Side-chain swaps in a minibinder against a GCN5-related N-acetyltransferase

The starting design was a helical minibinder of 75 residues, modelled against a GCN5-related N-acetyltransferase from Parvibaculaceae. Every structure and binding effect described here was computed, and none was measured.

Target sequence: MQEELKTEQLLLRPLRETDAERLAGLANNWNIARMLSRMPYPYALNMAQDWIARTAAERAEGEEFVYAVTNGEGFIGTCGIQAHANGTHEIGYWIGEPYWNRGYATEAARAVLADGITRFGAETIVSGHYWENHASGRVLTKLGFRYTGEEYRWCAARQEKVRCLTMRLARLDN

Starting binder sequence: MEFNEEFFKKVFEFVSKSPELKEELKNAITRKKFRKIMLKVFKEFAGDEYEELKELLNDPNIFDYLLSKYDPGSY

Here is the predicted structure of the unmutated complex.
């Protein structure tokens, strides 16, 4: 995976320690956390600091590649891709609520996906969203993902299993 | 034994009684290191049934569930 990805409006780069306060402030949001599998709620500054250190180690090991999504105002969210032991590579993202409905999630995920296809092969790339998260479904559909089924996934913020709609990257015809 | 919360409760109780395993999990800051420690936990917990149980860690849902139980916010 490339270290930096530039798009029309965004710079995607590795997380930095200096991102921690902004990351924690945006991530400490129930409307975000309840739609993600691993994000705890409430989300404290020390959790951001610890996670940033883990993302550096994971990138060095090639297991997970997380980008800070930045615009002209600075840090606005994250987007990344992670390897699973079953051979799949899962793309995931979140954008801070003040920055929703501006196309940032699609733009960031498209850039990560393009590099991920080159490195891992399109046929290994998967994603999904909790059934309530229709906006994420629209983003993933725009990116060329197609629904493959459903399963229950643990949601750290809700402390319960939630129905997740699973998706796989479809091959695009010319 | 697929995604069974009662089974994993017994695993968590087993870990809670081992200062060594708790320290190793506390220091497992990557997915690869966390997986290695969880395989050790399953081997010590299950003994002869370990070979059957280790395949559970290939399921991303089970793996992420275990990660969520040992993340910084839960200790």
């Amino acid at each position: 995976m490339q270290e930096e990805l530039k798009t029309e409006q965004l710079l995607l780069r590795p997380l930095r320690e200096t991102d921690a306060e902004r990351l924690a402030g945006l991530a400490n949001n129930w409307n975000i956390a309840r739609m993600l599998s691993r994000m705890p709620y409430p989300y404290a500054l020390n959790m951001a600091q610890d996670w940033i250190a883990r993302t550096a180690a994971e990138r060095a090991e090639g297991e997970e590649f997380v980008y800070a999504v930045t615009n002209g105002e600075g840090f606005i969210g994250t987007c990344g891709i992670q390897a699973h032991a079953n051979g799949t590579h899962e793309i995931g993202y979140w954008i801070g609520e003040p920055y929703w409905n501006r196309g940032y999630a699609t733009e960031a995920a498209r850039a990560v996906l393009a590099d991920g296809i080159t490195r891992f092969g399109a046929e290994t790339i998967v994603s999904g969203h909790y059934w309530e998260n229709h906006a994420s479904g629209r983003v993933l559909t725009k990116l060329g993902f197609r629904y493959t089924g459903e399963e229950y996934r643990w949601c750290a913020a809700r402390q319960e299993k939630v129905r997740c709609l699973t998706m796989r990257l479809a091959r695009l015809d010319n | 034994m697929e995604f069974n919360e009662e089974f994993f409760k017994k695993v968590f109780e087993f870990v809670s009684k081992s200062p060594e395993l708790k320290e190793e999990l506390k220091n497992a800051i990557t997915r690869k290191k966390f997986r290695k420690i969880m395989l050790k936990v399953f081997k010590e917990f299950a003994g002869d049934e370990y070979e059957e149980l280790k395949e559970l860690l290939n399921d991303p849902n089970i793996f992420d569930y275990l990660l969520s139980k040992y993340d910084p916010g839960s200790y």

Binder residues 29 to 32, running from a loop into helix 3, lay against the target from R54 to E64, a stretch rich in glutamate. Binder helix 5 reached the target's R38, H84, R153 and W154, and the binder's F3 also rested on W154. Each new design carried several swaps, all in the binder, and was compared with the template, meaning the best design so far.

The first design combined E5→P, K32→E and R35→L. E5 had grazed target W154, K32 had formed a salt bridge with target E63, and R35 had brushed target A85. The design came out far behind in the prediction, with no reliable placement on the target. Reversing the charge beside E63 plausibly replaced attraction with repulsion, although proline may also have disturbed helix 1.

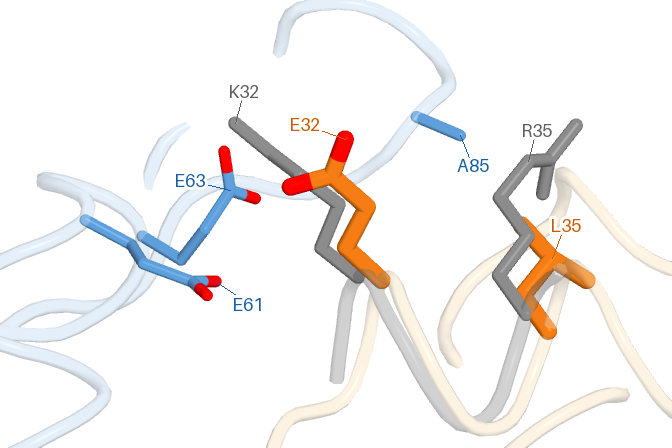
K32→E and R35→L near target E61, E63 and A85, with old side chains in gray, new ones in orange and target residues in blue. The close-ups each come from a single predicted structure, whose polar contacts are dashed; the discussion ignores those that don't recur across predictions.

F3→L and Y75→L altered the two ends of the chain. F3 had packed against target W154 and K161, whereas Y75 had no lasting contact. Together they were predicted to stabilize the complex, and this design became the template. L3 kept the same partners, while L75 lay against target W51 and hydrogen-bonded through its backbone to R38. Binder G73 added a backbone bond to target Y43. Better anchoring of the tail was the likely benefit.

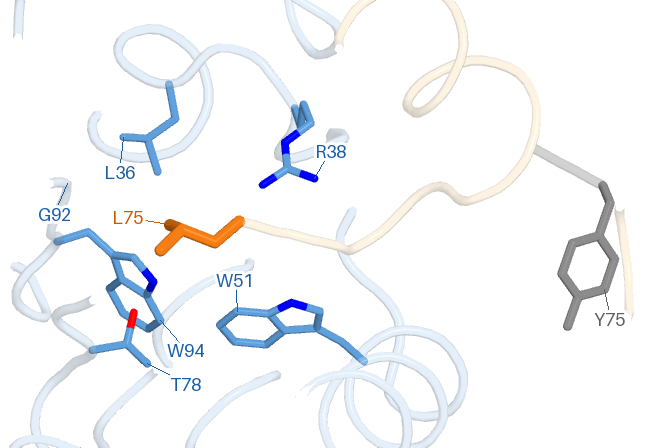
Y75→L among target residues including R38, W51 and W94.

Next came R31→A, L67→F and S74→G. R31 had formed a salt bridge with target E64 and hydrogen bonds with E58 and Q82. L67 had leaned on target R38, to which S74 was hydrogen-bonded. The prediction put this design far behind and gave it no credible position. Alanine could not replace the salt bridge, though the two swaps near R38 may have mattered too.

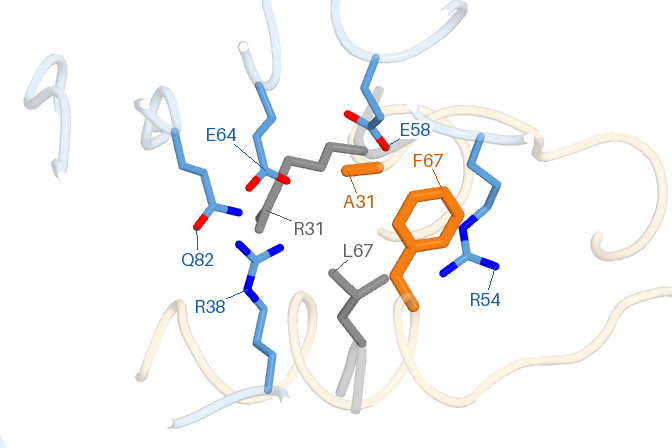
R31→A and L67→F with target R38, R54, E58, E64 and Q82.

Another design joined E2→D, R35→V and Y65→G. E2 and R35 had only skimmed target K161 and A85, respectively, while Y65 had packed against target W154. Strong destabilization was predicted, and the binding arrangement became uncertain. Glycine at 65 was the likeliest cause, since it removed an aromatic contact and tends to weaken helices.

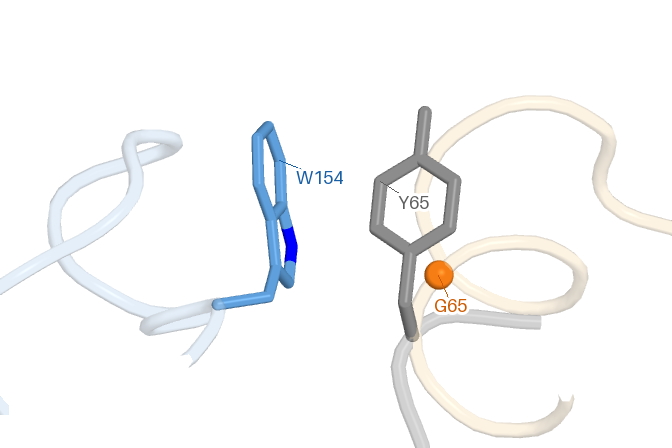
Y65→G beside target W154.

G73→L and L75→Y revisited the tail, where G73 had bonded to target Y43 and L75 had engaged target R38 and W51. This pair came out behind in the prediction. Tyrosine retained the contacts of L75, but L73 lacked the Y43 bond and only brushed target R54. Elsewhere, binder L3 and P60 lost their packing on target W154 and N86, respectively. The bulk added at 73 may therefore have cost more than the returning tyrosine.

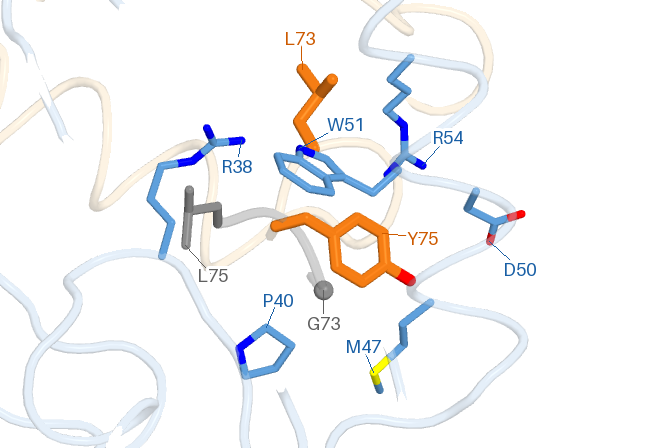
G73→L and L75→Y near target R38, D50, W51 and R54.

In helix 5, N61→Q was paired with K69→D. N61 had hydrogen-bonded to target E151 and R153, and K69 had lain against target W154. The swaps were predicted to destabilize the complex severely, leaving no dependable pose. Glutamine may have been too long for the hydrogen bonds, and aspartate offered little of lysine's hydrocarbon chain to the tryptophan ring.

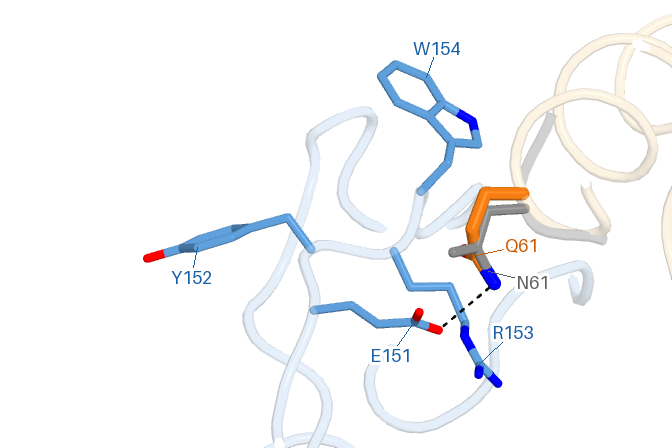
N61→Q beside target E151, Y152, R153 and W154.

R31→M, P72→A and G73→E were tried together. R31 had paired with target E64 and G73 had bonded to target Y43, while P72 had no regular partner. The design fell far behind in the prediction and could not be placed with confidence. Methionine offered length without charge, so the missing salt bridge was a plausible cause, as was altered tail geometry.

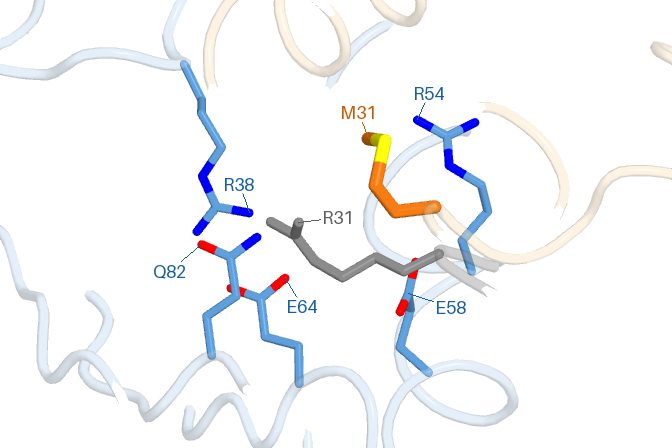
R31→M with target R38, R54, E58, E64 and Q82.

I29→N and N58→A replaced an isoleucine that lightly touched target R54, A57 and E58 and an asparagine that rested on target A85. A large destabilization was predicted, with no convincing bound structure. Such modest contacts did not readily explain a loss of this size.

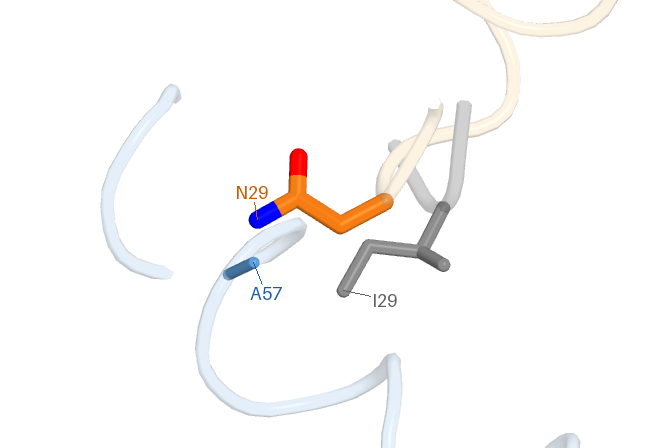
I29→N beside target A57.

The following design carried N61→R, D64→Q and L75→E. N61 had bonded to target E151 and R153, D64 had packed against target R38, and L75 had engaged target R38 and W51. It came out well behind in the prediction, without a trustworthy pose. Arginine may have been crowded and repelled by R153, and glutamate probably suited the aromatic W51 poorly.

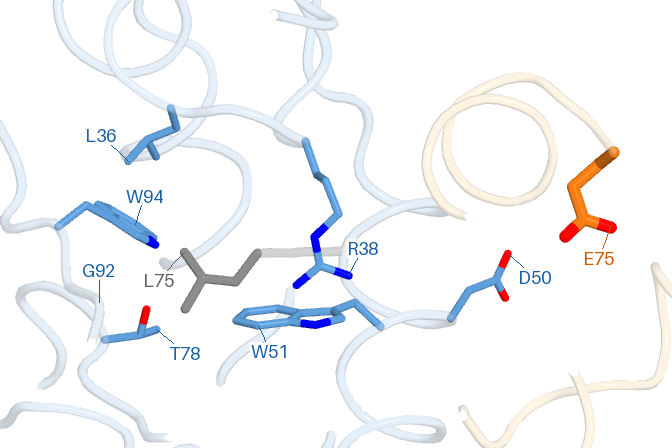
L75→E among target residues including R38, D50, W51 and W94.

D64→S and D71→N removed two negative charges. D64 had rested on target R38, and D71 had formed a salt bridge with target R54. The prediction placed this design ahead, making it the new template. S64 only grazed target S37 and R38, while N71 still packed against R54 and made a backbone hydrogen bond with it. Binder I29, R31 and S68 gained packing on target R54, Q82 and R38, respectively, although binder K69 left target W154. Improved seating may have outweighed the lost salt bridge.

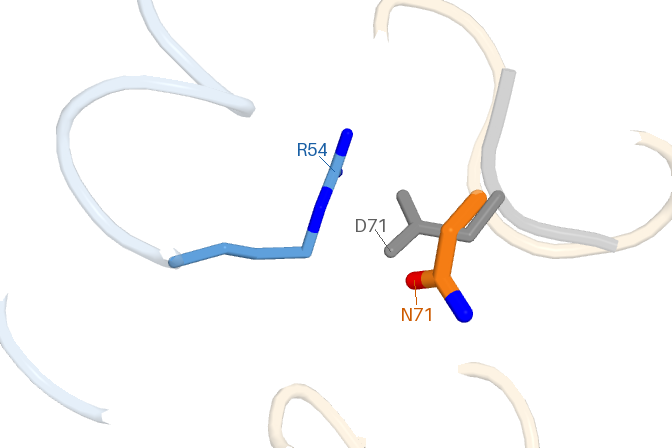
D71→N beside target R54.

Of the residues replaced in M1→G, F12→R and I29→R, only I29 had steadily touched the target, at R54 and A57. The combination was predicted to stabilize the complex and was carried forward. R29 formed a salt bridge with target D50, despite lying near the positive R54, while G1 and R12 made no lasting contact. Binder A28 and S64 gained hydrogen bonds to target R54 and S37, respectively, and some packing shifted around target W154 and R38. The new charge pair was the most evident explanation, though it was not tested alone.

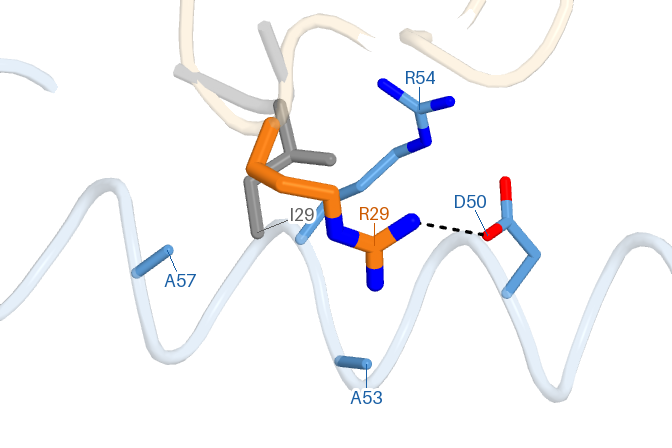
I29→R with target D50, A53, R54 and A57.

R31→L was then combined with L57→H and P60→D. R31 had by now formed salt bridges with both target E58 and E64, L57 had brushed target A85, and P60 had packed against target H84 and N86. In the prediction the design dropped far behind, and the binder shifted. L31 kept only the backbone bond to E58, D60 had no steady partner, and binder T30 lost its bond to target E61. New contacts, including a bond from H57 to target K161, apparently could not compensate.

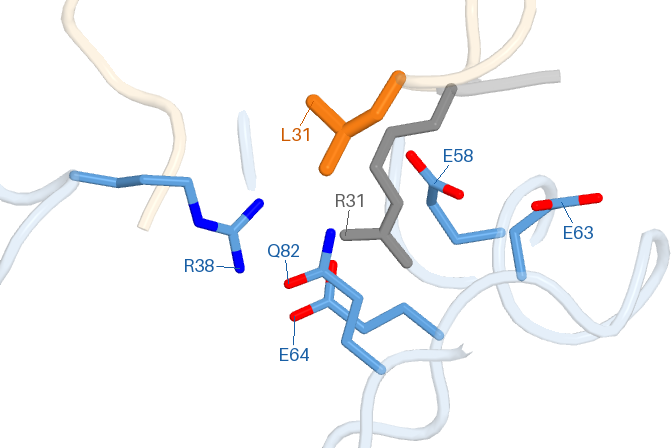
R31→L with target R38, E58, E63, E64 and Q82.

A28→G and P60→A trimmed two small residues. A28 had made a backbone bond to target R54, and P60 had lain against target H84 and N86. The complex was predicted to be much less stable. G28 kept its bond and A60 still touched H84, so the only visible loss was the N86 contact. That seemed too little to explain the result, and added backbone flexibility may have contributed.

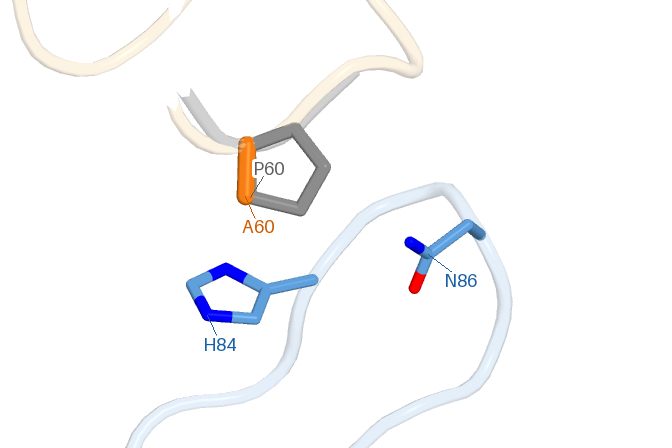
P60→A beside target H84 and N86.

L3→F and R29→I restored two starting residues. In the template, L3 had only grazed target K161, while R29 had paired with target D50. The reversal came out behind in the prediction. F3 packed against target W154 and K161, and I29 against target R54 and A57, but the salt bridge disappeared, along with hydrogen bonds from binder A28, S64 and S74. These polar contacts appeared to be worth more than the recovered packing.

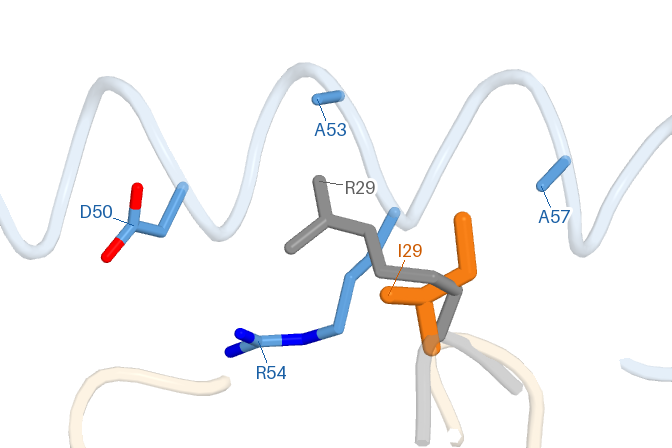
R29→I with target D50, A53, R54 and A57.

R31→K, A46→G and S68→E followed. R31 had engaged target E58, E64 and Q82, A46 had no steady contact, and S68 had lightly touched target S37, R38, W154 and A156. This design came out ahead in the prediction and replaced the template. K31 preserved the E64 salt bridge and the backbone bond to E58, while G46 stayed clear of the target. E68 hydrogen-bonded to target W154 and Q159 and packed against W154 and A156. Its longer reach probably supplied the gain, with lysine retaining the charge at 31.

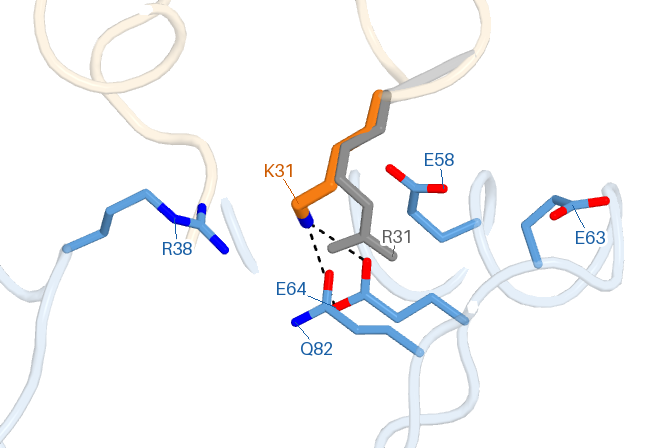
R31→K with target R38, E58, E63, E64 and Q82.

A further design contained T30→D, Y65→A and G73→Q. T30 had packed against target A57, E58 and E61 and hydrogen-bonded to E61. Y65 had rested on target W154, and G73 had skimmed target D50, W51 and R54. The swaps were predicted to destabilize the complex greatly, and no reliable pose emerged. Aspartate among glutamates probably caused repulsion, while alanine gave up the aromatic packing.

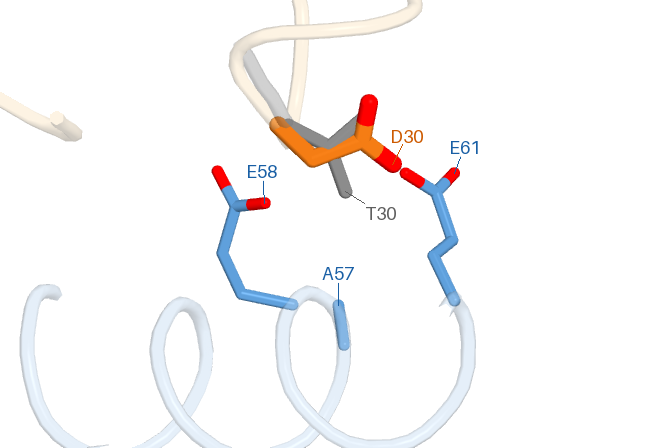
T30→D beside target A57, E58 and E61.

The best design overall was the template that introduced K31, G46 and E68, and it also retained G1, L3, R12, R29, S64, N71 and L75. It came out far ahead of the starting design in the prediction, with a confidently modelled interface.

Final binder sequence: GELNEEFFKKVREFVSKSPELKEELKNARTKKKFRKIMLKVFKEFGGDEYEELKELLNDPNIFSYLLEKYNPGSL

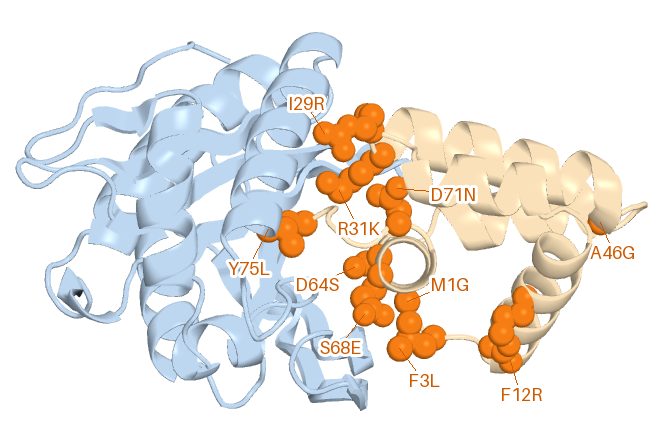
The final complex, with the target in pale blue, the binder in pale orange and side chains that differ from the start as orange spheres.

Because swaps always came in groups, the preferences at single positions remained inferences. Along the target's acidic stretch, the predictions favored arginine at binder position 29 facing target D50, threonine at 30 bonding to target E61, and lysine or arginine at 31 pairing with target E64. Around target W154 they favored tyrosine at binder position 65, glutamate at 68 and lysine at 69. Between these regions, they favored binder P60 against target H84 and N86, and binder N61 beside target E151 and R153. Small neutral polar residues suited binder positions 64 and 71, near target R38 and R54, and the tail did best with glycine at 73 and leucine at 75 against target W51. The predictions argued against an uncharged residue at binder position 31, acids at 30, 32 or 75, replacing P60, lengthening 61 or 73, and removing the ring at 65.